Replacements in a nanobody against a tetratricopeptide repeat protein

The target was a tetratricopeptide repeat protein from Nostocales.

Target sequence: MKCPVCGAVYRPPKGSIESPLFSTASSSPSCRRCKADLSDLVRLHDQAIWYHKQAVHLLAQRLYPEAAAHNDRALALYYGNADFHALAGKLSALQGEFREASSSWQQALKFDPQNAIACHCLQAMELMAKNYDT

Starting nanobody, numbered sequentially rather than by an antibody scheme: QVQLQESGGGLVQAGGSLRLSCTTSGFTFSIYYMSWFRQAPGEEREFVGRIKIATGFTRYADSVKGRFTISRDNAKNTFYLQMNSLKTEDTAVYYCAAGETSKSYDYWGQGTQVTVSS

Folding the sequences together gives this model.
Amino acid sequence: MKCPVCGAVYRPPKGSIESPLFSTASSSPSCRRCKADLSDLVRLHDQAIWYHKQAVHLLAQRLYPEAAAHNDRALALYYGNADFHALAGKLSALQGEFREASSSWQQALKFDPQNAIACHCLQAMELMAKNYDT
Amino acid sequence: QVQLQESGGGLVQAGGSLRLSCTTSGFTFSIYYMSWFRQAPGEEREFVGRIKIATGFTRYADSVKGRFTISRDNAKNTFYLQMNSLKTEDTAVYYCAAGETSKSYDYWGQGTQVTVSS
């Protein structure tokens, strides 16, 4: 994600891991480039990650509509996360919505061209389409 | 209390443009599919287009593809139907609808009249 003031790349911590643009001392999170207070940005990011994790847990239980609702909340908080779009595509496909799934995986690749889930799932869908046509 | 309210309907000449709005409240907008439907007198209600709010994925009826565009403003809990190159066949009451899936709609607006004159 990017600092909303200066546009510098900010990598939120995975738990307590550091970011190049995030102060991890006993102070509030701030952009190392422009010193903007990032507390609200980090809080919304942490909320988005929590919803995404709940969606993954619900997916493991095969509760696809519930998983999709939680992952949709993650997307509402942080639209630019490729993993959220990749999971949205997987959940759509598991519910039989293949045009929507393809769109979600393409969106994931726009945010991260190397997203493994989106690349793999689009490749698998392309192979299935070739076999169906033959 | 769930509310959907359409606005922006009216009279327009063929070839003209109109923008409809659907303002929503009382539910979590971000997890819904939002759709436009229309109904001409004596006809069955027909699907016009849909957006999944979380992803922005859109889908349109063939009769409106290339002429109509759906967009959203999540900060305002509002989605829009931009209608261009209007034809007399587009004359109808336009309804917005909300559903948690792409195949069922739990909430409906009261409709707004669009009239396209030749």
């Amino acid at each position: 994600m990017k600092c909303p003031v200066c546009g510098a790349v900010y990598r939120p911590p995975k738990g307590s891991i550091e970011s190049p643009l995030f102060s991890t001392a006993s102070s509030s999170p701030s952009c190392r480039r422009c010193k903007a207070d990032l507390s609200d940005l980090v809080r919304l990011h942490d909320q988005a990650i929590w919803y995404h994790k709940q969606a993954v847990h619900l997916l493991a239980q095969r509760l696809y509509p519930e998983a999709a609702a939680h992952n949709d909340r993650a997307l509402a908080l942080y639209y630019g996360n490729a993993d959220f779009h990749a999971l949205a595509g997987k959940l759509s496909a598991l519910q039989g919505e293949f045009r929507e799934a393809s769109s979600s995986w393409q969106q994931a690749l726009k945010f991260d061209p190397q997203n493994a889930i989106a690349c793999h799932c689009l490749q698998a869908m392309e192979l299935m389409a070739k076999n169906y046509d033959t | 209390q769930v509310q959907l309210q359409e606005s922006g309907g009216g009279l327009v000449q063929a070839g003209g443009s109109l923008r409809l709005s659907c303002t929503t409240s009382g539910f979590t907008f971000s997890i819904y599919y939002m759709s436009w439907f229309r109904q001409a007198p004596g006809e069955e209600r027909e699907f016009v287009g849909r957006i999944k709010i979380a992803t922005g994925f859109t889908r349109y009826a063939d009769s409106v593809k290339g002429r109509f565009t759906i967009s959203r403003d999540n900060a305002k809990n509002t989605f829009y139907l931009q209608m261009n190159s209007l034809k007399t066949e587009d004359t109808a009451v336009y309804y917005c609808a909300a559903g948690e899936t792409s195949k069922s709609y739990d909430y409906w607006g009261q409709g707004t009249q669009v009239t396209v004159s030749s």

Every structure and binding outcome described here was computed, and none was measured.

The first mutant carried A54V in the binder's CDR2 loop, where Ala54 rested against the target's Asp72 and Leu75. In this binder, the replacement was predicted to reduce binding greatly. No reliable bound structure emerged, so the starting design remained the running best. Valine has two more methyl groups than alanine, which may have crowded the target helix.

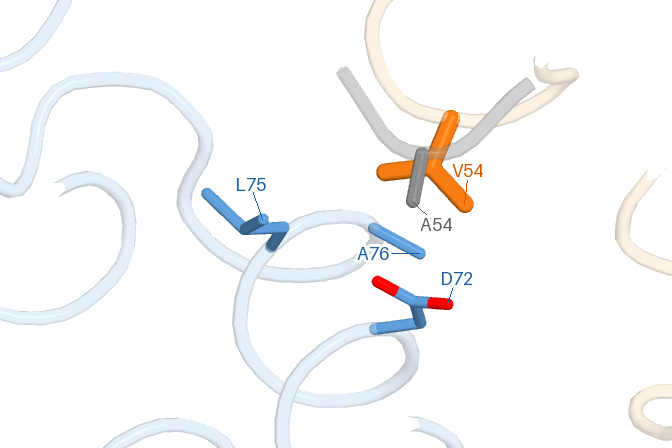
A54V beside target Asp72, Leu75 and Ala76, with the old side chain gray, the new one orange and target residues blue. These views use one predicted model apiece and draw its polar contacts as dashes; the text goes by what most predictions agree on, which may be fewer bonds.

The second mutant was S30I/F57Q. Ser30 in CDR1 grazed target Asp72 and Ala76, while Phe57 in CDR2 lay against target Arg99, Glu100 and Ser103. Modeling suggested that the binder lost much of its affinity. It could not be placed with confidence, and the pair was dropped. Losing a broad aromatic surface was a plausible cause, although the two replacements were not tested separately.

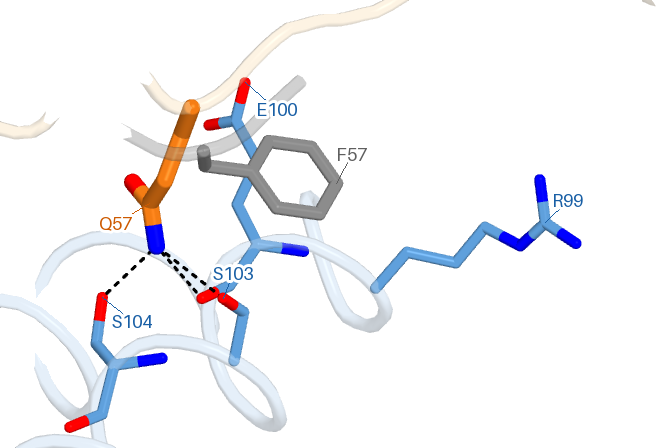
F57Q with target Arg99, Glu100, Ser103 and Ser104.

S30D/K52R changed the same peripheral serine along with Lys52 in CDR2, which formed salt bridges with target Asp72 and Glu100. The predicted interaction benefited, and this mutant became the running best. Arg52 kept both bridges, and Asp30 brushed target Arg73. The binder shifted, bringing its Phe29 against target Arg73 and its Tyr32 against target Ala69 and Asp72, while its Ile31 left target Asp72 and its Tyr33 left target Glu100. Arginine's broad guanidinium group may have spanned two carboxylates better than lysine's amine, but the new aspartate could also have helped.

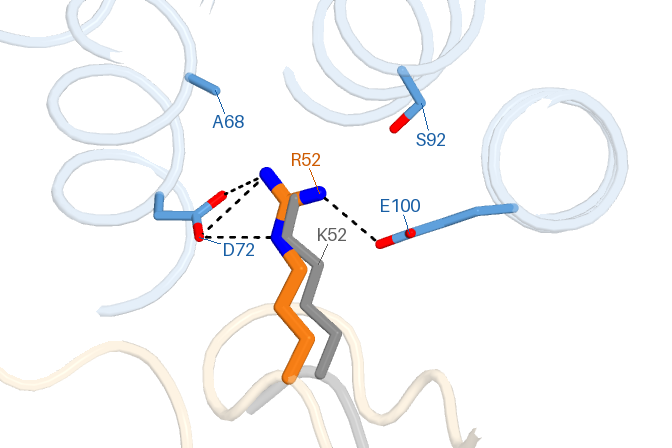
K52R with target Ala68, Asp72, Ser92 and Glu100.

F29H/R52Q replaced that bridging arginine and CDR1's Phe29, which touched target Tyr51, Arg73, Ala76 and Leu77. The variant was predicted to be strongly affinity-lowering. It gave no dependable complex and was discarded. Glutamine can form hydrogen bonds but has no charge, so the lost salt bridges were a likely cause, perhaps compounded by the more polar ring at position 29.

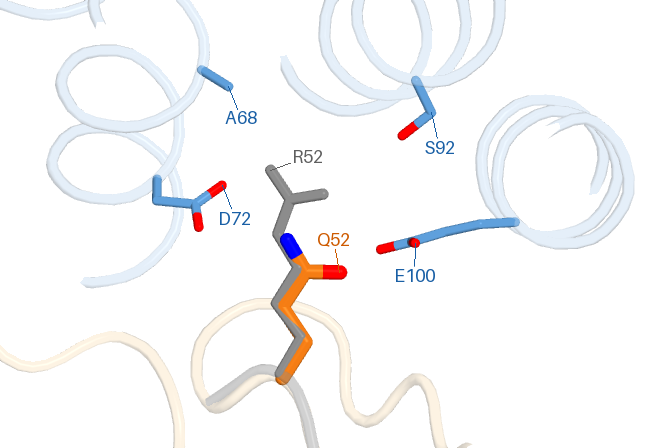
R52Q, laid onto the earlier design's pose, with target Ala68, Asp72, Ser92 and Glu100.

E100K reversed the charge of the binder's own Glu100, a CDR3 residue with no stable target contact. In this binder, the replacement greatly boosted predicted binding, and it joined the running best. Lys100 made no stable contact either. The binder shifted so that its Asp30 met target Ala76 and its Ile31 met target Asp72 and Arg73, while its Phe29 and Tyr32 lost contacts. Direct contacts did not explain the gain. One possibility was longer-range electrostatics, since the target site included the acidic Glu66, Asp72, Glu97 and Glu100.

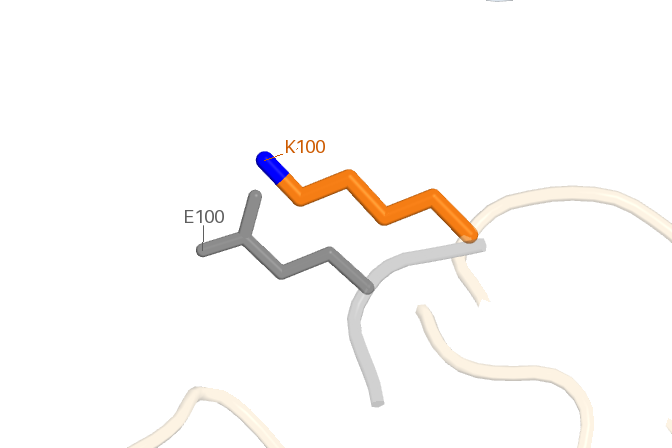
The binder's E100K replacement, with no target residue close enough to be drawn.

In I31E/F57Y, the outgoing Ile31 touched target Asp72 and Arg73, and Phe57 covered target Arg99, Glu100 and Ser103. Modeling suggested that the binder retained about the same affinity, so the running best stood. Glu31 touched target Ala69 and formed a salt bridge with Arg73, while Tyr57 kept the phenylalanine's partners. Either ring seemed acceptable, and the new bridge may only have repaid the cost of stripping water from the charges.

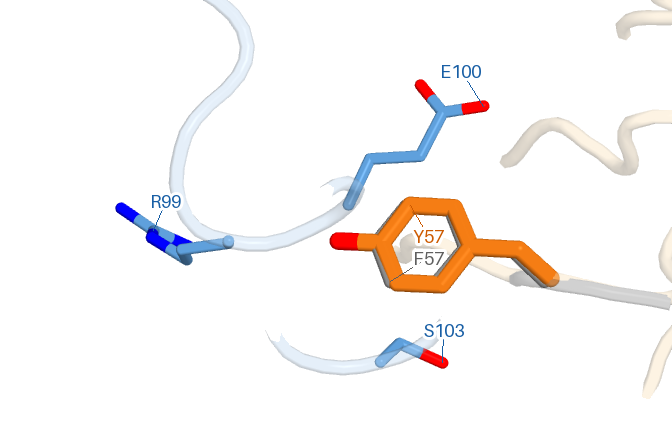
F57Y with target Arg99, Glu100 and Ser103.

T28E/T55A replaced Thr28 in CDR1, which leaned on target Arg73, and Thr55 in CDR2, which made a backbone hydrogen bond to target Tyr79. The modeled interaction suffered, and neither replacement was kept. Glu28 added a salt bridge to target Arg73 and Ala55 preserved the hydrogen bond, so the contacts left the decline unexplained. Threonine's side chain may have helped to shape CDR2.

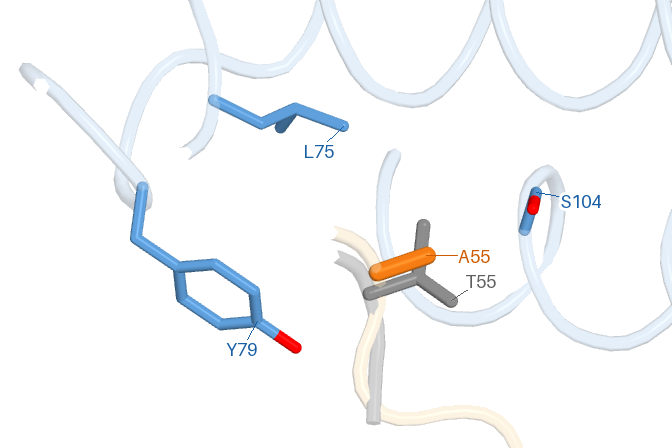
T55A with target Leu75, Tyr79 and Ser104.

R52T/T55I altered two CDR2 residues. Arg52 by then hydrogen-bonded to target Ser92 besides bridging Asp72 and Glu100, and Thr55 held its bond to target Tyr79. The variant was computed to be sharply affinity-lowering. It had no trustworthy bound arrangement and was set aside. A short, neutral threonine could not reproduce arginine's salt bridges, which probably mattered, and the bulkier isoleucine may have added strain.

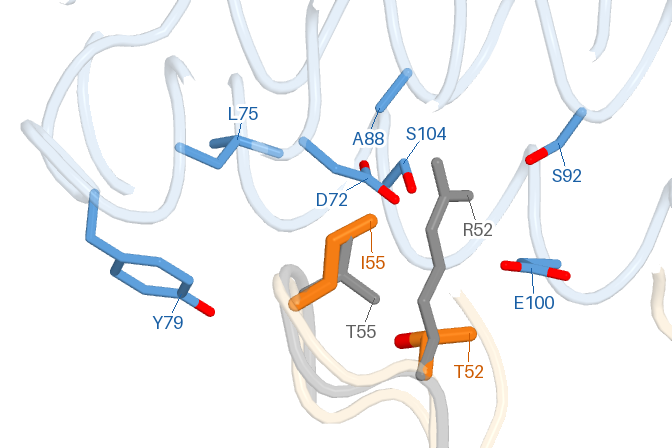
R52T/T55I, laid onto the earlier design's pose, with target residues including Asp72, Tyr79, Ser92 and Glu100.

R59H/S102F replaced CDR2's Arg59, which sat near the similarly charged target Arg99, and CDR3's Ser102, which hydrogen-bonded to target Glu97. In this binder, the pair reduced predicted binding and was not retained. His59 hydrogen-bonded to target Arg99, and the binder's framework Lys65 no longer lay near that arginine. However, Phe102 merely rested against target Glu97, and binder Tyr33 lost its packing against target Glu100. Offering a carboxylate a nonpolar ring instead of a hydroxyl may have outweighed the relief of repulsion.

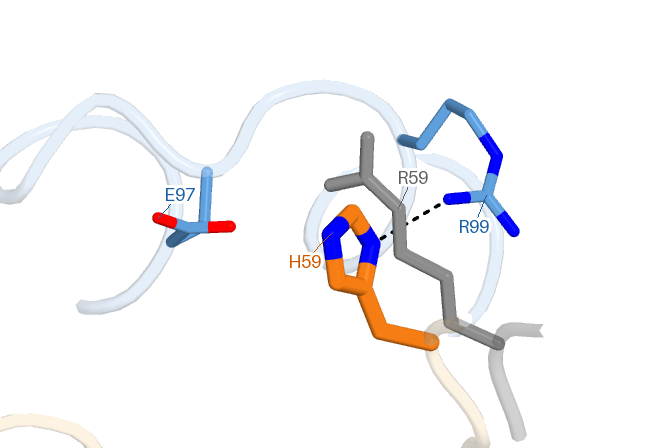
R59H with target Glu97 and Arg99.

R52Q/A54K exchanged the arginine that held target Asp72, Ser92 and Glu100, and the alanine beside target Asp72 and Leu75. Modeling suggested a large loss of affinity. No convincing complex formed, and the running best was unchanged. A positive charge two residues along apparently could not substitute for Arg52, and lysine may also have been too long for alanine's place.

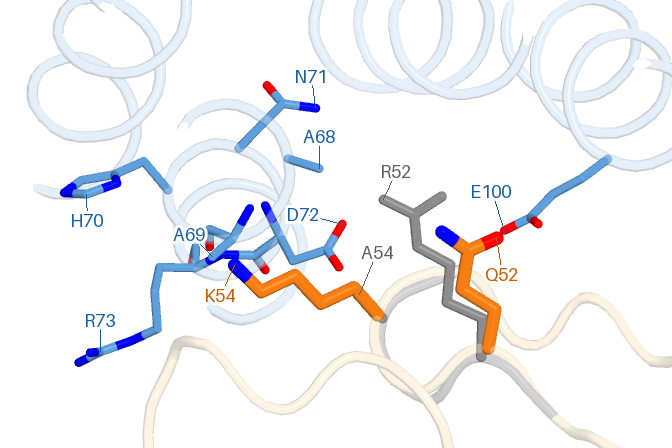
R52Q/A54K, laid onto the earlier design's pose, with target residues including Ala68, Asp72, Arg73 and Glu100.

A54W/K103N changed Ala54, still against target Asp72 and Leu75, and CDR3's Lys103, which only skimmed target Glu97. The predicted interaction suffered badly. The binder found no well-defined position, and the mutant was dropped. Crowding by tryptophan would agree with the A54V result, though the lost positive charge could have contributed.

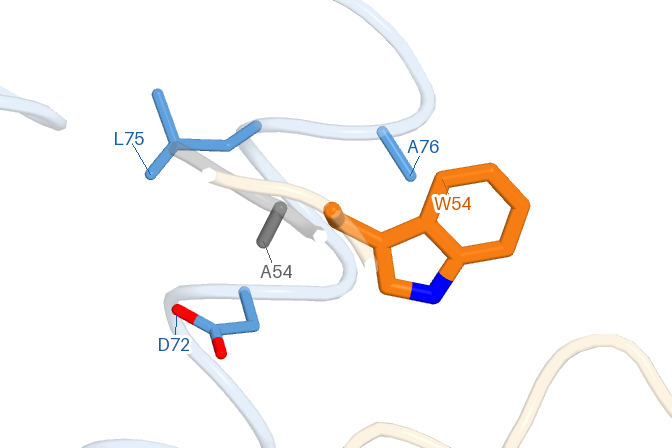
A54W with target Asp72, Leu75 and Ala76.

Y33R/R52H replaced CDR1's Tyr33, which in the running best lay against target Glu100 and hydrogen-bonded to it, and Arg52, the partner of target Asp72, Ser92 and Glu100. The variant was predicted to be affinity-lowering and was not kept. His52 hydrogen-bonded to both target acids without forming salt bridges, and Arg33 found no lasting partner. The binder moved, its Asp30 bridging to target Arg73 as its Ile31 lost contact. Hydrogen bonds at position 52 seemed an incomplete substitute for charge pairing, though the missing tyrosine could also explain the decline.

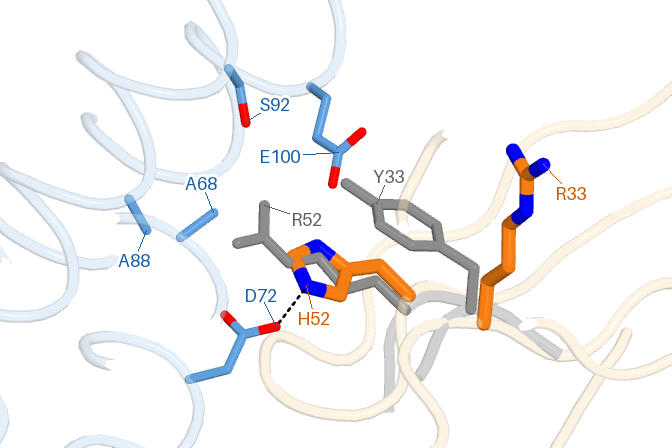
Y33R/R52H with target Ala68, Asp72, Ala88, Ser92 and Glu100.

A54V/K103G again replaced the alanine next to target Asp72 and Leu75 and the lysine at the edge of target Glu97. In this binder, the pair was predicted to reduce binding, leaving the running best in place. Val54 kept alanine's partners and added target Ala76, while Gly103 had no persistent contact. CDR1 shifted to engage through Phe29 and Tyr32 instead of Asp30 and Ile31. Valine could therefore be accommodated in this background, but possibly only by displacing the binder, and the glycine's share remained unknown.

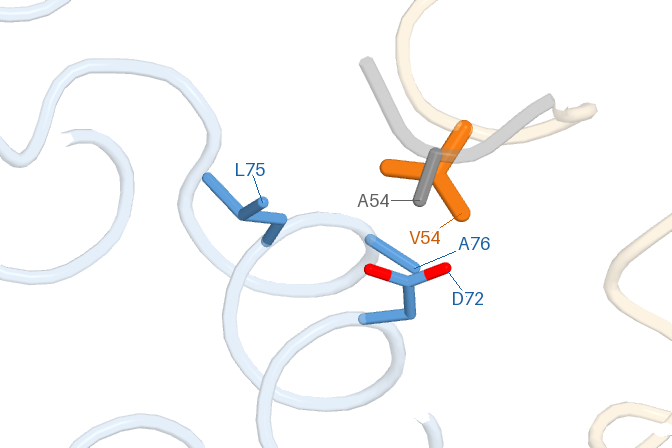
A54V with target Asp72, Leu75 and Ala76.

T55L changed only the threonine with the backbone hydrogen bond to target Tyr79. Modeling suggested that the binder lost a great deal of affinity, and the replacement was rejected. Leu55 settled against target Leu75, and the hydrogen bond disappeared. The binder's Asp30 and Ile31 lost contacts, while its Tyr32 reached target Ala69 and its Thr101 reached target Pro65. The larger side chain probably pushed CDR2 out of position, at a cost the hydrophobic contact did not repay.

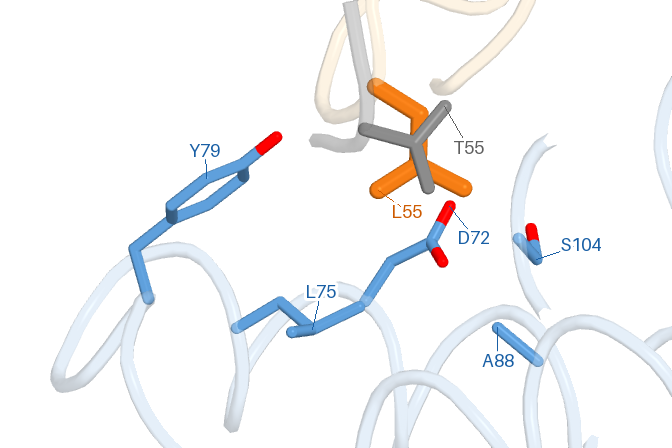
T55L with target Asp72, Leu75, Tyr79, Ala88 and Ser104.

Y33A/T55S shortened Tyr33, bonded to target Glu100, and Thr55, bonded to target Tyr79. The computed interaction suffered, and the running best stayed. Neither new residue held a stable contact, and CDR1 shifted, bringing Phe29 against target Tyr51 and Arg73 while Ile31 disengaged. The lost hydrogen bonds were a likely cause, though neither replacement could be blamed alone.

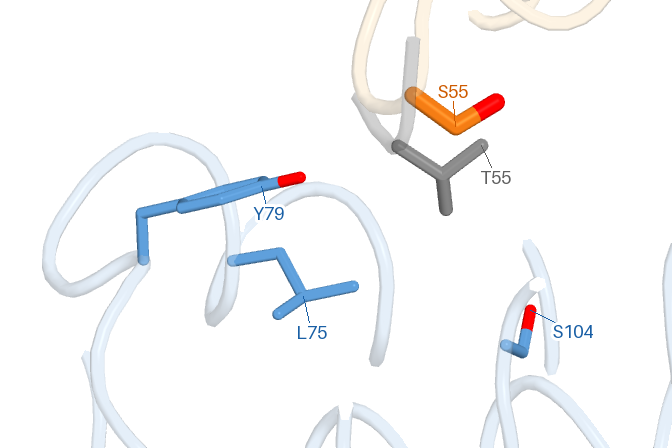
T55S with target Leu75, Tyr79 and Ser104.

F29D/T101I replaced Phe29 in CDR1 and Thr101 in CDR3, neither of which consistently touched the target in the running best. The variant was predicted to be affinity-enhancing, and both replacements were kept. Ile101 lay against target Pro65, and Asp29 lightly touched target Arg73. The binder's Tyr32 moved onto target Ala68, Ala69 and Asp72, while its Asp30 and Ile31 lost contacts. Nonpolar packing against the proline ring, attraction to the arginine, or both may have produced the gain.

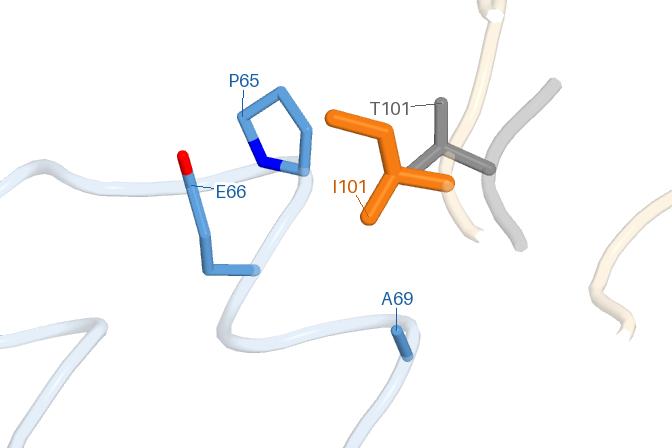
T101I, with the old binder laid onto the new pose, beside target Pro65, Glu66 and Ala69.

The best design overall carried F29D/S30D/K52R/E100K/T101I. Its interface was modeled with confidence, and it was predicted to bind far better than the starting nanobody.

Final sequence: QVQLQESGGGLVQAGGSLRLSCTTSGFTDDIYYMSWFRQAPGEEREFVGRIRIATGFTRYADSVKGRFTISRDNAKNTFYLQMNSLKTEDTAVYYCAAGKISKSYDYWGQGTQVTVSS

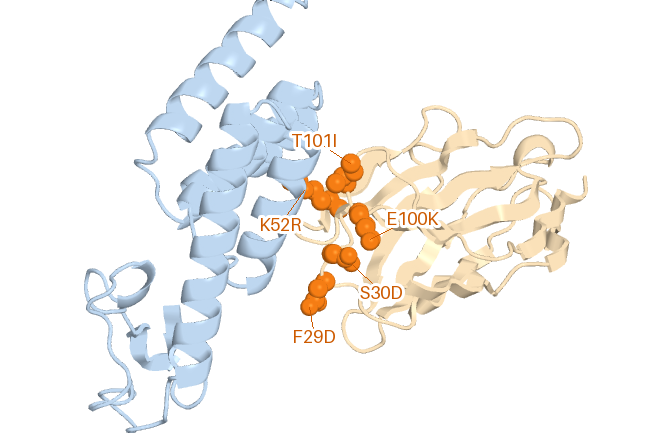
The whole final complex, with the target pale blue, the binder pale orange and side chains that differ from the start as orange spheres.

Against this target, the predictions favored an interface centered on CDR2: arginine at binder position 52 to engage target Asp72, Glu100 and Ser92, a small alanine at 54, threonine at 55, and an aromatic ring at 57 over target Arg99, Glu100 and Ser103. In the final model, binder Arg50 also bridged target Glu97 and Glu100, binder Arg59 bridged target Glu97, and binder Tyr32 lay along the helix bearing target Asp72. The binder's Tyr33 and Ser102 hydrogen-bonded to target Glu100 and Gln95, respectively.

Around that core, the predictions favored lysine over glutamate at binder position 100, the only gain traced to a single replacement. Aspartates at 29 and 30 and isoleucine at 101 had support only from paired changes. The changes to avoid were added bulk at 54 or 55 and, on paired evidence, loss of the charge at 52, the ring at 57 or the tyrosine at 33. An extra salt bridge to target Arg73 was no guarantee of better predicted binding.